# Shaping a minibinder for a DUF484 protein

The target is a DUF484 domain-containing protein from Cereibacter changlensis.

Target sequence: MQDNEEIRDRLRSTLGEIPTALLPLIERHQDNLRLLVETLNRAGHPPDVVRESVRDLMAAHENDILAALDGMESK

Starting binder: MTVDEIRRELGPFRGAQEFIIEALIDGGGSRESAERAIEAFLDYAEERIKEYREKGDEESRRKAFIWQIVGIALAYSLLRLLELLSEQNQ

Modelled complex:
């Protein structure tokens, strides 16, 4: 059973709301992830290629978040 | 409280990410196991934030704030990944 609302509610109550300054970056990542998964599946790529592509995109997002926070701190 | 310090604490995020990928892309797992991986990351983040808040000094409170923001962003990323891969398996 899908339980995304329970996890989302816990996210909000435990961690809070997404800061407005980070919304464009987070939304871009979510759109990029959707496009990546849809494109790879439409082309019929094997799971190994999909896995590595997703892994790379997630790693890039981690770096983008940390870089954004580092920029805020230097101010 | 450099980016390097926070980056060193993201092992559990990467672990949760790998569990979701293996469960839903490799076809050997379930949505339930992927959900548990996200919940494990939330438990970890909650504990890290709590520990920093309990120390109470200004540096620790700043780390708690930064960790909260990182935790939010990365948890939403994990949830999105779960959603997309679950739709794929339907």
């Amino acid at each position: 059973m899908q339980d995304n609302e329970e996890i989302r509610d816990r996210l909000r109550s435990t961690l809070g709301e997404i800061p407005t300054a980070l919304l464009p970056l987070i939304e871009r990542h979510q759109d990029n992830l959707r496009l990546l998964v849809e494109t790879l599946n439409r082309a019929g790529h094997p799971p190994d290629v999909v896995r590595e592509s997703v892994r790379d995109l997630m790693a890039a997002h981690e770096n983008d978040i940390l870089a954004a926070l580092d920029g805020m701190e230097s101010k | 409280m450099t980016v390097d310090e926070i980056r060193r604490e993201l092992g559990p995020f990467r672990g949760a990410q790998e569990f979701i990928i293996e469960a839903l892309i490799d076809g050997g797992g379930s949505r339930e196991s992927a959900e548990r991986a996200i919940e494990a990351f939330l438990d970890y983040a909650e504990e890290r934030i709590k520990e920093y808040r309990e120390k109470g000094d200004e540096e620790s409170r700043r780390k708690a704030f930064i960790w909260q923001i990182v935790g939010i962003a990365l948890a939403y990323s994990l949830l999105r990944l779960l959603e997309l891969l679950s739709e794929q398996n339907q």

All structures and binding effects here are computed predictions, not measurements.

## Around the target's N-terminal helix

Can the binder mutations L42I+Y76L be regarded as beneficial for predicted binding?

Prediction: Yes. Binder I42 keeps target L11 and trades R10 for T14 and L15. In helix 3, L76 also keeps target L11 but gives up I18. Compact aliphatic side chains may suit this hydrophobic patch, though neither mutation is tested alone. This candidate becomes the parent sequence, the best design so far and the base for further mutations.

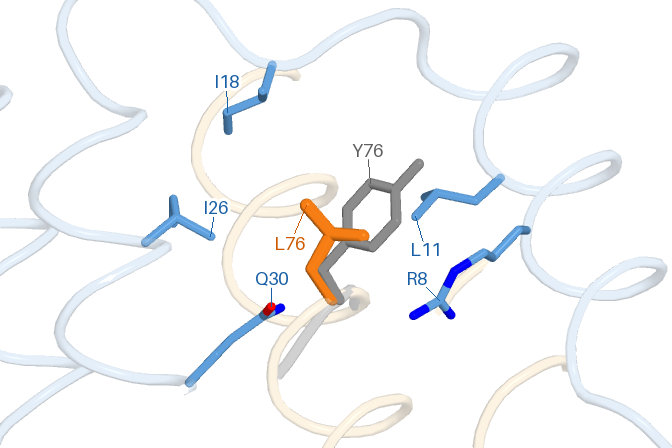
Y76L near target L11 and I18, with the old side chain gray, the new one orange and target residues blue. Each close-up shows one of several predicted models, with close polar atoms joined by dashes; only those that persist from model to model count as bonds in the text.

What happens to modelled binding when the binder carries R31V+Q68R+L84I?

Prediction: It probably improves. Binder R68 keeps the hydrogen bond to the backbone of target L15 and now also rests against that residue. I84 covers target L33, R34 and V37, as leucine did, while V31 abandons the arginine's hydrogen bonds to target Q2 and N4. The contacts single out no cause. All three mutations join the parent sequence.

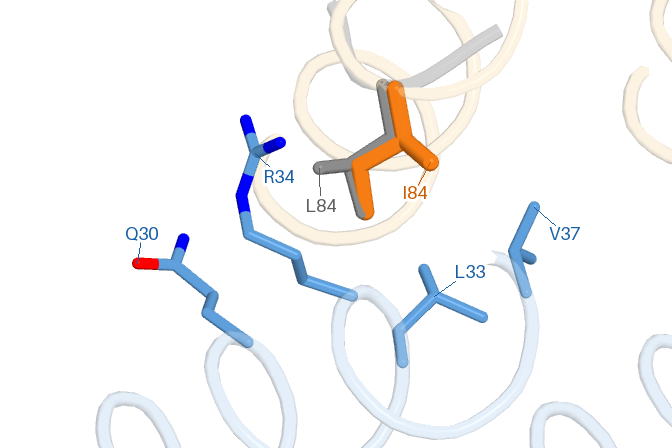
L84I beside target L33, R34 and V37.

Is the effect of E46K+I72F on predicted affinity positive, negative or null?

Prediction: Negative. Reversing the charge at binder position 46 removes a salt bridge to target R10 and a hydrogen bond to T14. F72 gains target L11 and R12 but leaves E17. The lost charge pairing is a plausible cause, although the ring may contribute.

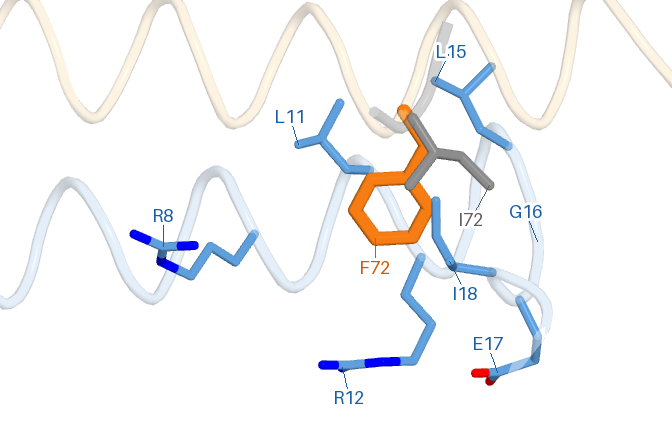
I72F near target L11, R12 and the G16–I18 loop.

## Along binder helices 1 and 3

Does I21E+I66N benefit predicted engagement of the target?

Prediction: No, it is detrimental. Binder E21 still lies against target R51 and V54, but brings a charge beside the valine without forming a salt bridge. N66 shifts from target E73 to L69, and binder E18 loses its salt bridge to target R55. Making two hydrophobic positions polar may be the cost.

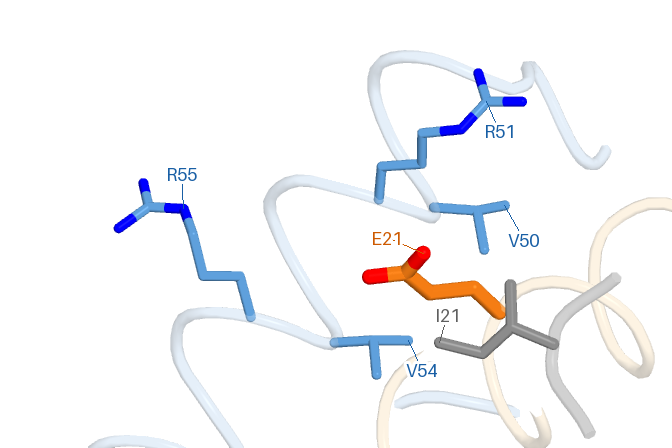
I21E beside target R51 and V54.

How does modelled binding respond to E35Q+I72Y+R80T?

Prediction: It probably stays level. Binder Q35 removes a like-charge encounter with target D3 and hydrogen-bonds to N4. T80 removes another with target R34, keeping Q30 but losing L33. Y72 adds target L11 and R12 while leaving E17. Gains and losses may cancel, and the parent sequence stays.

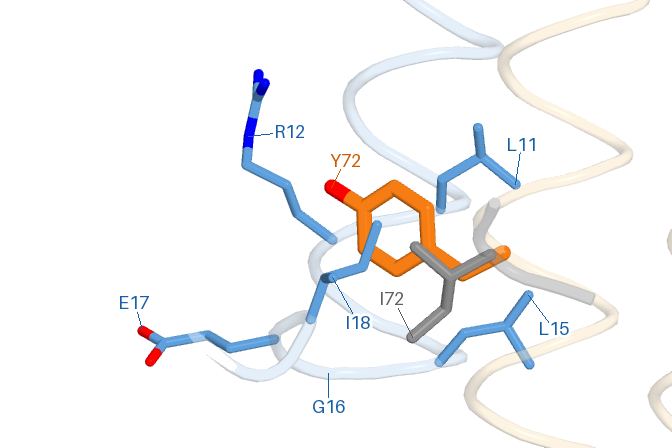
I72Y with target L11, R12 and L15–I18.

Which way does R7N+L85V move predicted affinity, if at all?

Prediction: Downward. Binder R7 hydrogen-bonded to target N63 and leaned on L66, whereas the shorter asparagine holds neither. V85 loses the leucine's marginal contact with target V37. Lost reach, particularly at position 7, is a likely explanation.

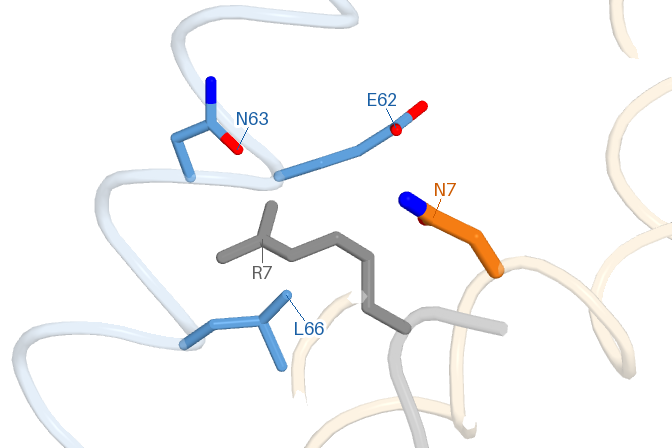
R7N near target E62, N63 and L66.

Can Q17V+L79I be considered helpful for predicted binding?

Prediction: Yes. Both binder positions keep their partners, 17 against target M58 and 79 against target I7 and R8. Valine may suit the nonpolar methionine better than glutamine does. Elsewhere, binder E39 takes over from E46 in pairing with target R10. Both mutations enter the parent sequence.

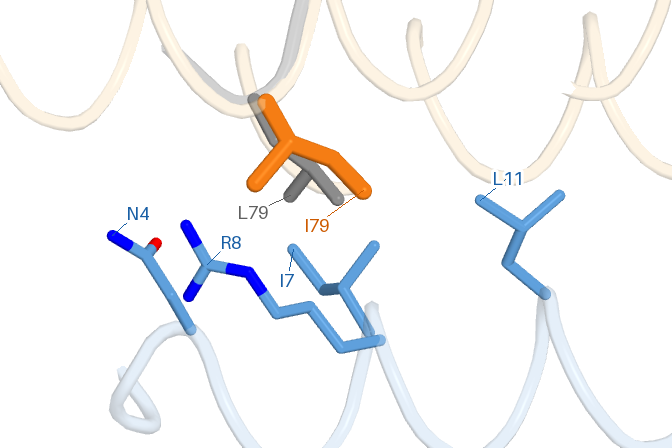
L79I beside target I7 and R8.

## Facing target P47 to E62

What becomes of modelled binding with D26E+L74Y?

Prediction: It probably deteriorates. Binder E26 preserves the salt bridge to target R51 and adds contact with P47. Y74 extends from target E62 to M58 and hydrogen-bonds to E62. However, binder F13 loses target M58, and binder T2 and V3 lose target E73 and L69. The bulky ring may be displacing helix 1.

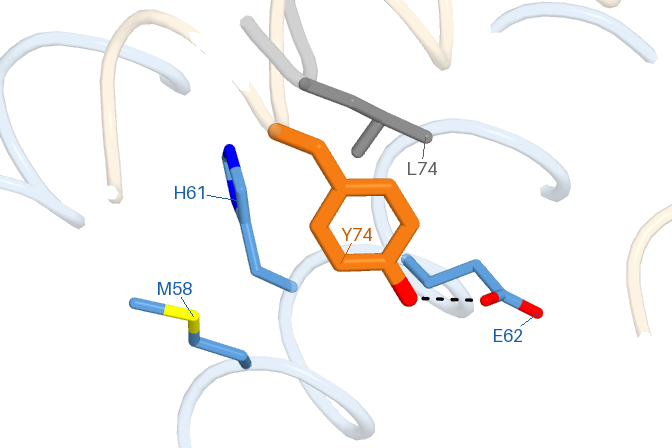
L74Y beside target M58, H61 and E62.

Is I25V+L74Y positive, negative or null for predicted affinity?

Prediction: Strongly negative. Binder V25 adds target V50 and R51 to P47, and Y74 again hydrogen-bonds to target E62. The same T2 and V3 contacts disappear, and binder F13 leaves target E62. Extra contacts at the mutated sites need not mean a better overall fit.

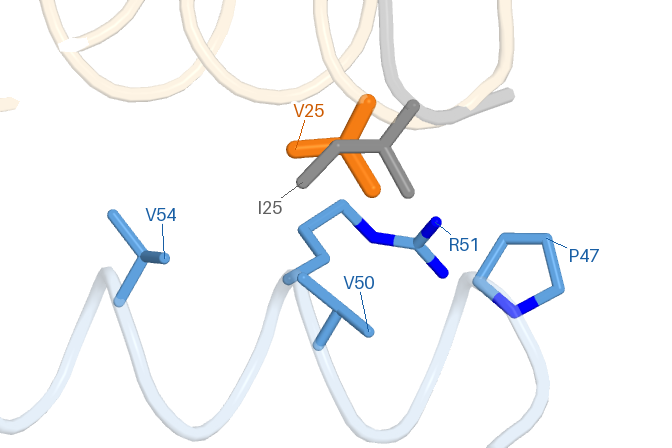
I25V among target P47, V50, R51 and V54.

Is A34V+L74Y beneficial for predicted engagement?

Prediction: No, it is highly detrimental. In helix 2, V34 reaches target L40, where alanine had no lasting contact. Y74 moves from target E62 to M58 and H61. Binder T2 and V3 again lose contacts, and binder R7 loses its hydrogen bond to target N63. Tyrosine 74 is the common suspect in these three candidates.

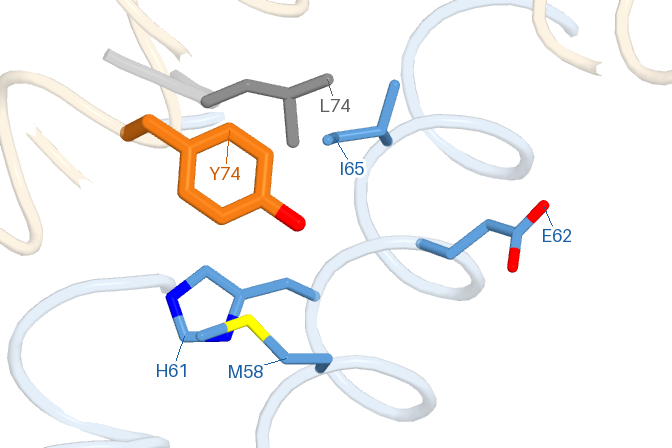
L74Y near target M58, H61, E62 and I65.

## Around the target's G16–I18 loop

What happens to modelled binding when the binder carries E18N+I72Y?

Prediction: It probably weakens. Binder N18 exchanges a salt bridge with target R55 for a hydrogen bond, usually a weaker interaction. Y72 keeps target L15–I18 and adds L11 and R12, while target R10 switches from binder E39 to E46. Either mutation could be responsible.

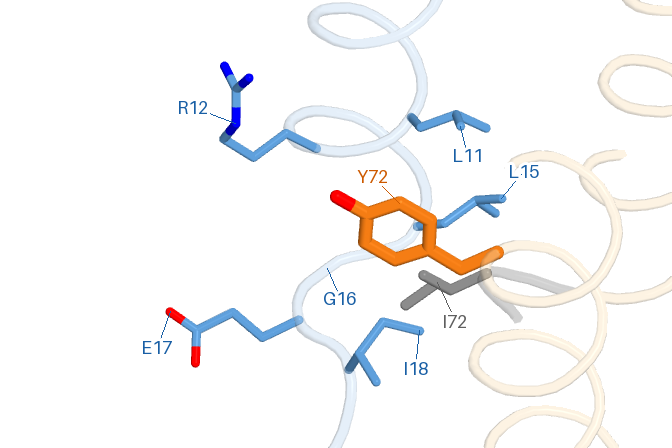
I72Y against target L11, R12 and L15–I18.

Is the predicted effect of I25V+I72Y on affinity positive, negative or null?

Prediction: Strongly negative. Binder V25 keeps target P47 and adds V50, while Y72 adds target L11. Binder E39 again loses target R10 to E46. These changes do not explain so large a drop, but both candidates with I25V fare very poorly, suggesting that the longer isoleucine fits better.

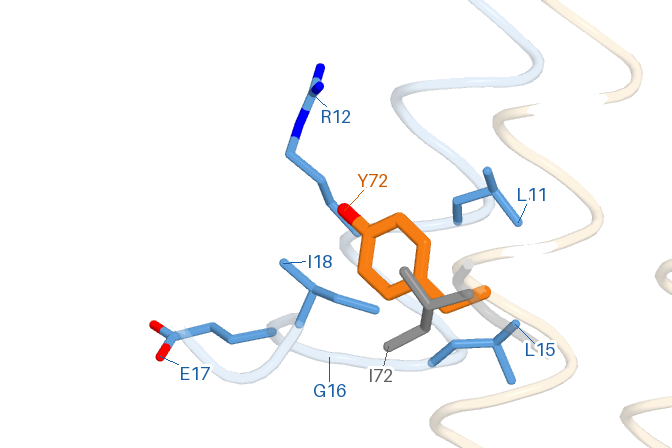
I72Y beside target L11 and L15–I18.

Can E22K+I72Y be regarded as an aid to predicted binding?

Prediction: No, it is detrimental. Binder position 22 has no persistent target contact with either side chain, although lysine could be unfavorable near the target's arginines. Y72 again spreads onto target L11 and R12, and binder E39 loses target R10. The ring may disturb helix 2, although the level result of E35Q+I72Y+R80T suggests any cost can be offset.

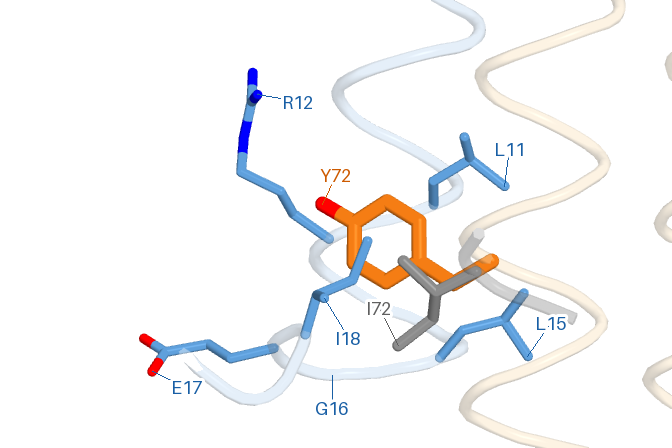
I72Y near target L11, R12 and the G16–I18 loop.

How does modelled binding fare with E18N+I72Y+L74Y?

Prediction: It probably deteriorates sharply. Binder N18 touches target R55 without a salt bridge, and Y72 trades target E17 for L11. Y74 hydrogen-bonds to target E62 and reaches M58, as binder T2, V3 and F13 lose contacts. The drop exceeds that of E18N+I72Y, which points to an added cost from L74Y.

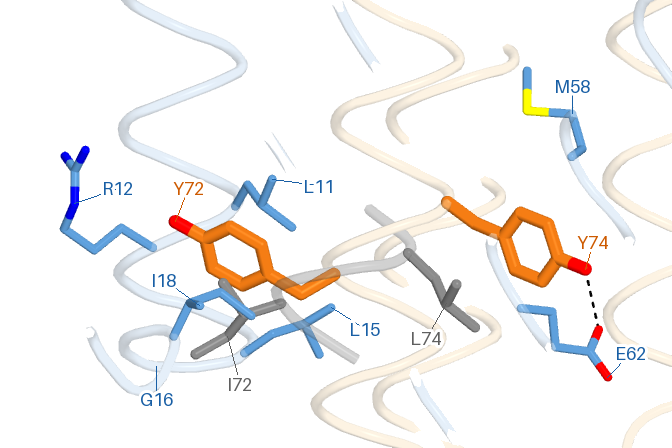
I72Y and L74Y with target L11, L15, I18, M58 and E62.

## Helix 3 and the ends of helix 1

Does T2V+L74M+L76R raise predicted affinity, lower it or leave it unchanged?

Prediction: It leaves it about unchanged. Binder V2 cannot keep the hydrogen bond to target E73. M74 retains target E62 and adds I65, perhaps because a flexible chain fits where a ring does not. R76 swaps steady contact with target L11 for glancing contacts there and nearby. The candidate is not carried forward.

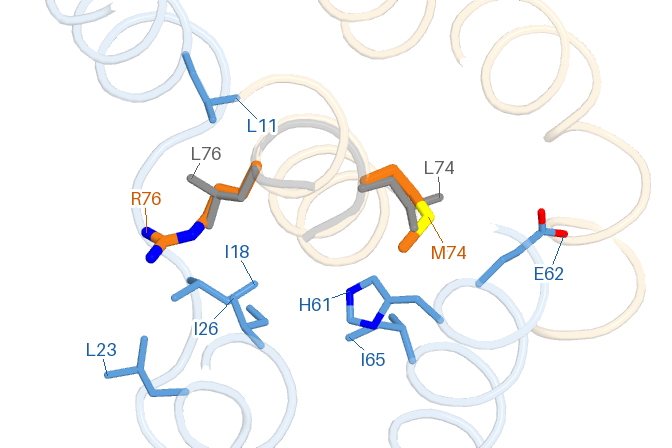
L76R and L74M with target L11, I18, I26, E62 and I65.

Can D26E+Q88L be considered beneficial for predicted engagement?

Prediction: No, it is inconsequential, and the parent sequence stays. Binder E26 keeps its salt bridge to target R51 but approaches the like-charged D48. L88 touches target V37 and N41 without the glutamine's hydrogen bond. This level result further implicates L74Y in D26E+L74Y. Binder T2 and V3 lose target E73 and L69 here too, so those losses alone cannot explain the tyrosine's apparent cost.

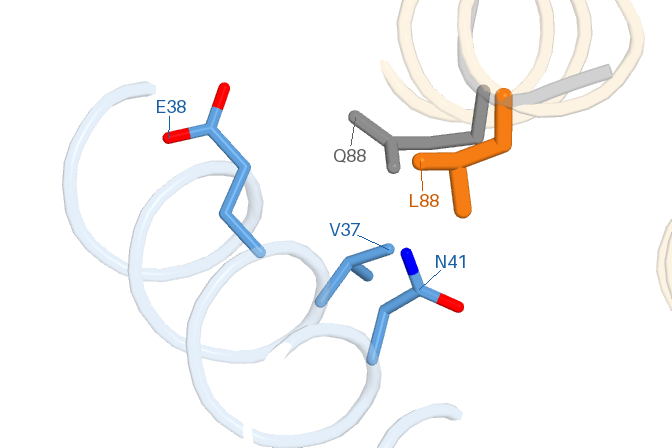
Q88L beside target V37, E38 and N41.

## What the target asks of a binder

The best design carries Q17V+R31V+L42I+Q68R+Y76L+L79I+L84I. It is predicted to bind far better than the starting binder, with a confidently modelled interface.

Final sequence: MTVDEIRRELGPFRGAVEFIIEALIDGGGSVESAERAIEAFIDYAEERIKEYREKGDEESRRKAFIWRIVGIALALSLIRLLEILSEQNQ

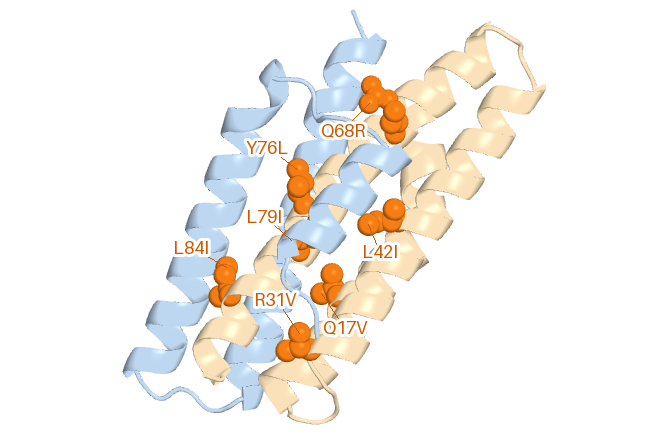
The final complex, with the target pale blue, the binder pale orange and side chains that differ from the start as orange spheres.

The predictions favor aliphatic side chains across the core. Binder I42, L76 and I79 cover target I7 and L11, and I72 lies along target L15–I18. Binder V17, I21 and I25 meet target M58, V54 and P47, while L81 and I84 cover target L33 and V37, and L74 rests on target E62.

Around that core, the favored design pairs acids with the target's arginines: binder E18 with R55, D26 with R51, E39 and D43 with R10, and E83 with R8. Long arginines at binder positions 7 and 68 reach target N63 and the loop backbone. Positions 2, 26, 76 and 88 appear to allow some variation.

The predictions most consistently disfavor tyrosine at binder position 74 and valine at 25, and aromatic rings at 72 never accompany a gain. More tentatively, they argue against shortening R7, making positions 21 and 66 polar, or removing the acids at 18 and 46. Every candidate combines mutations, so each single-position preference remains an inference.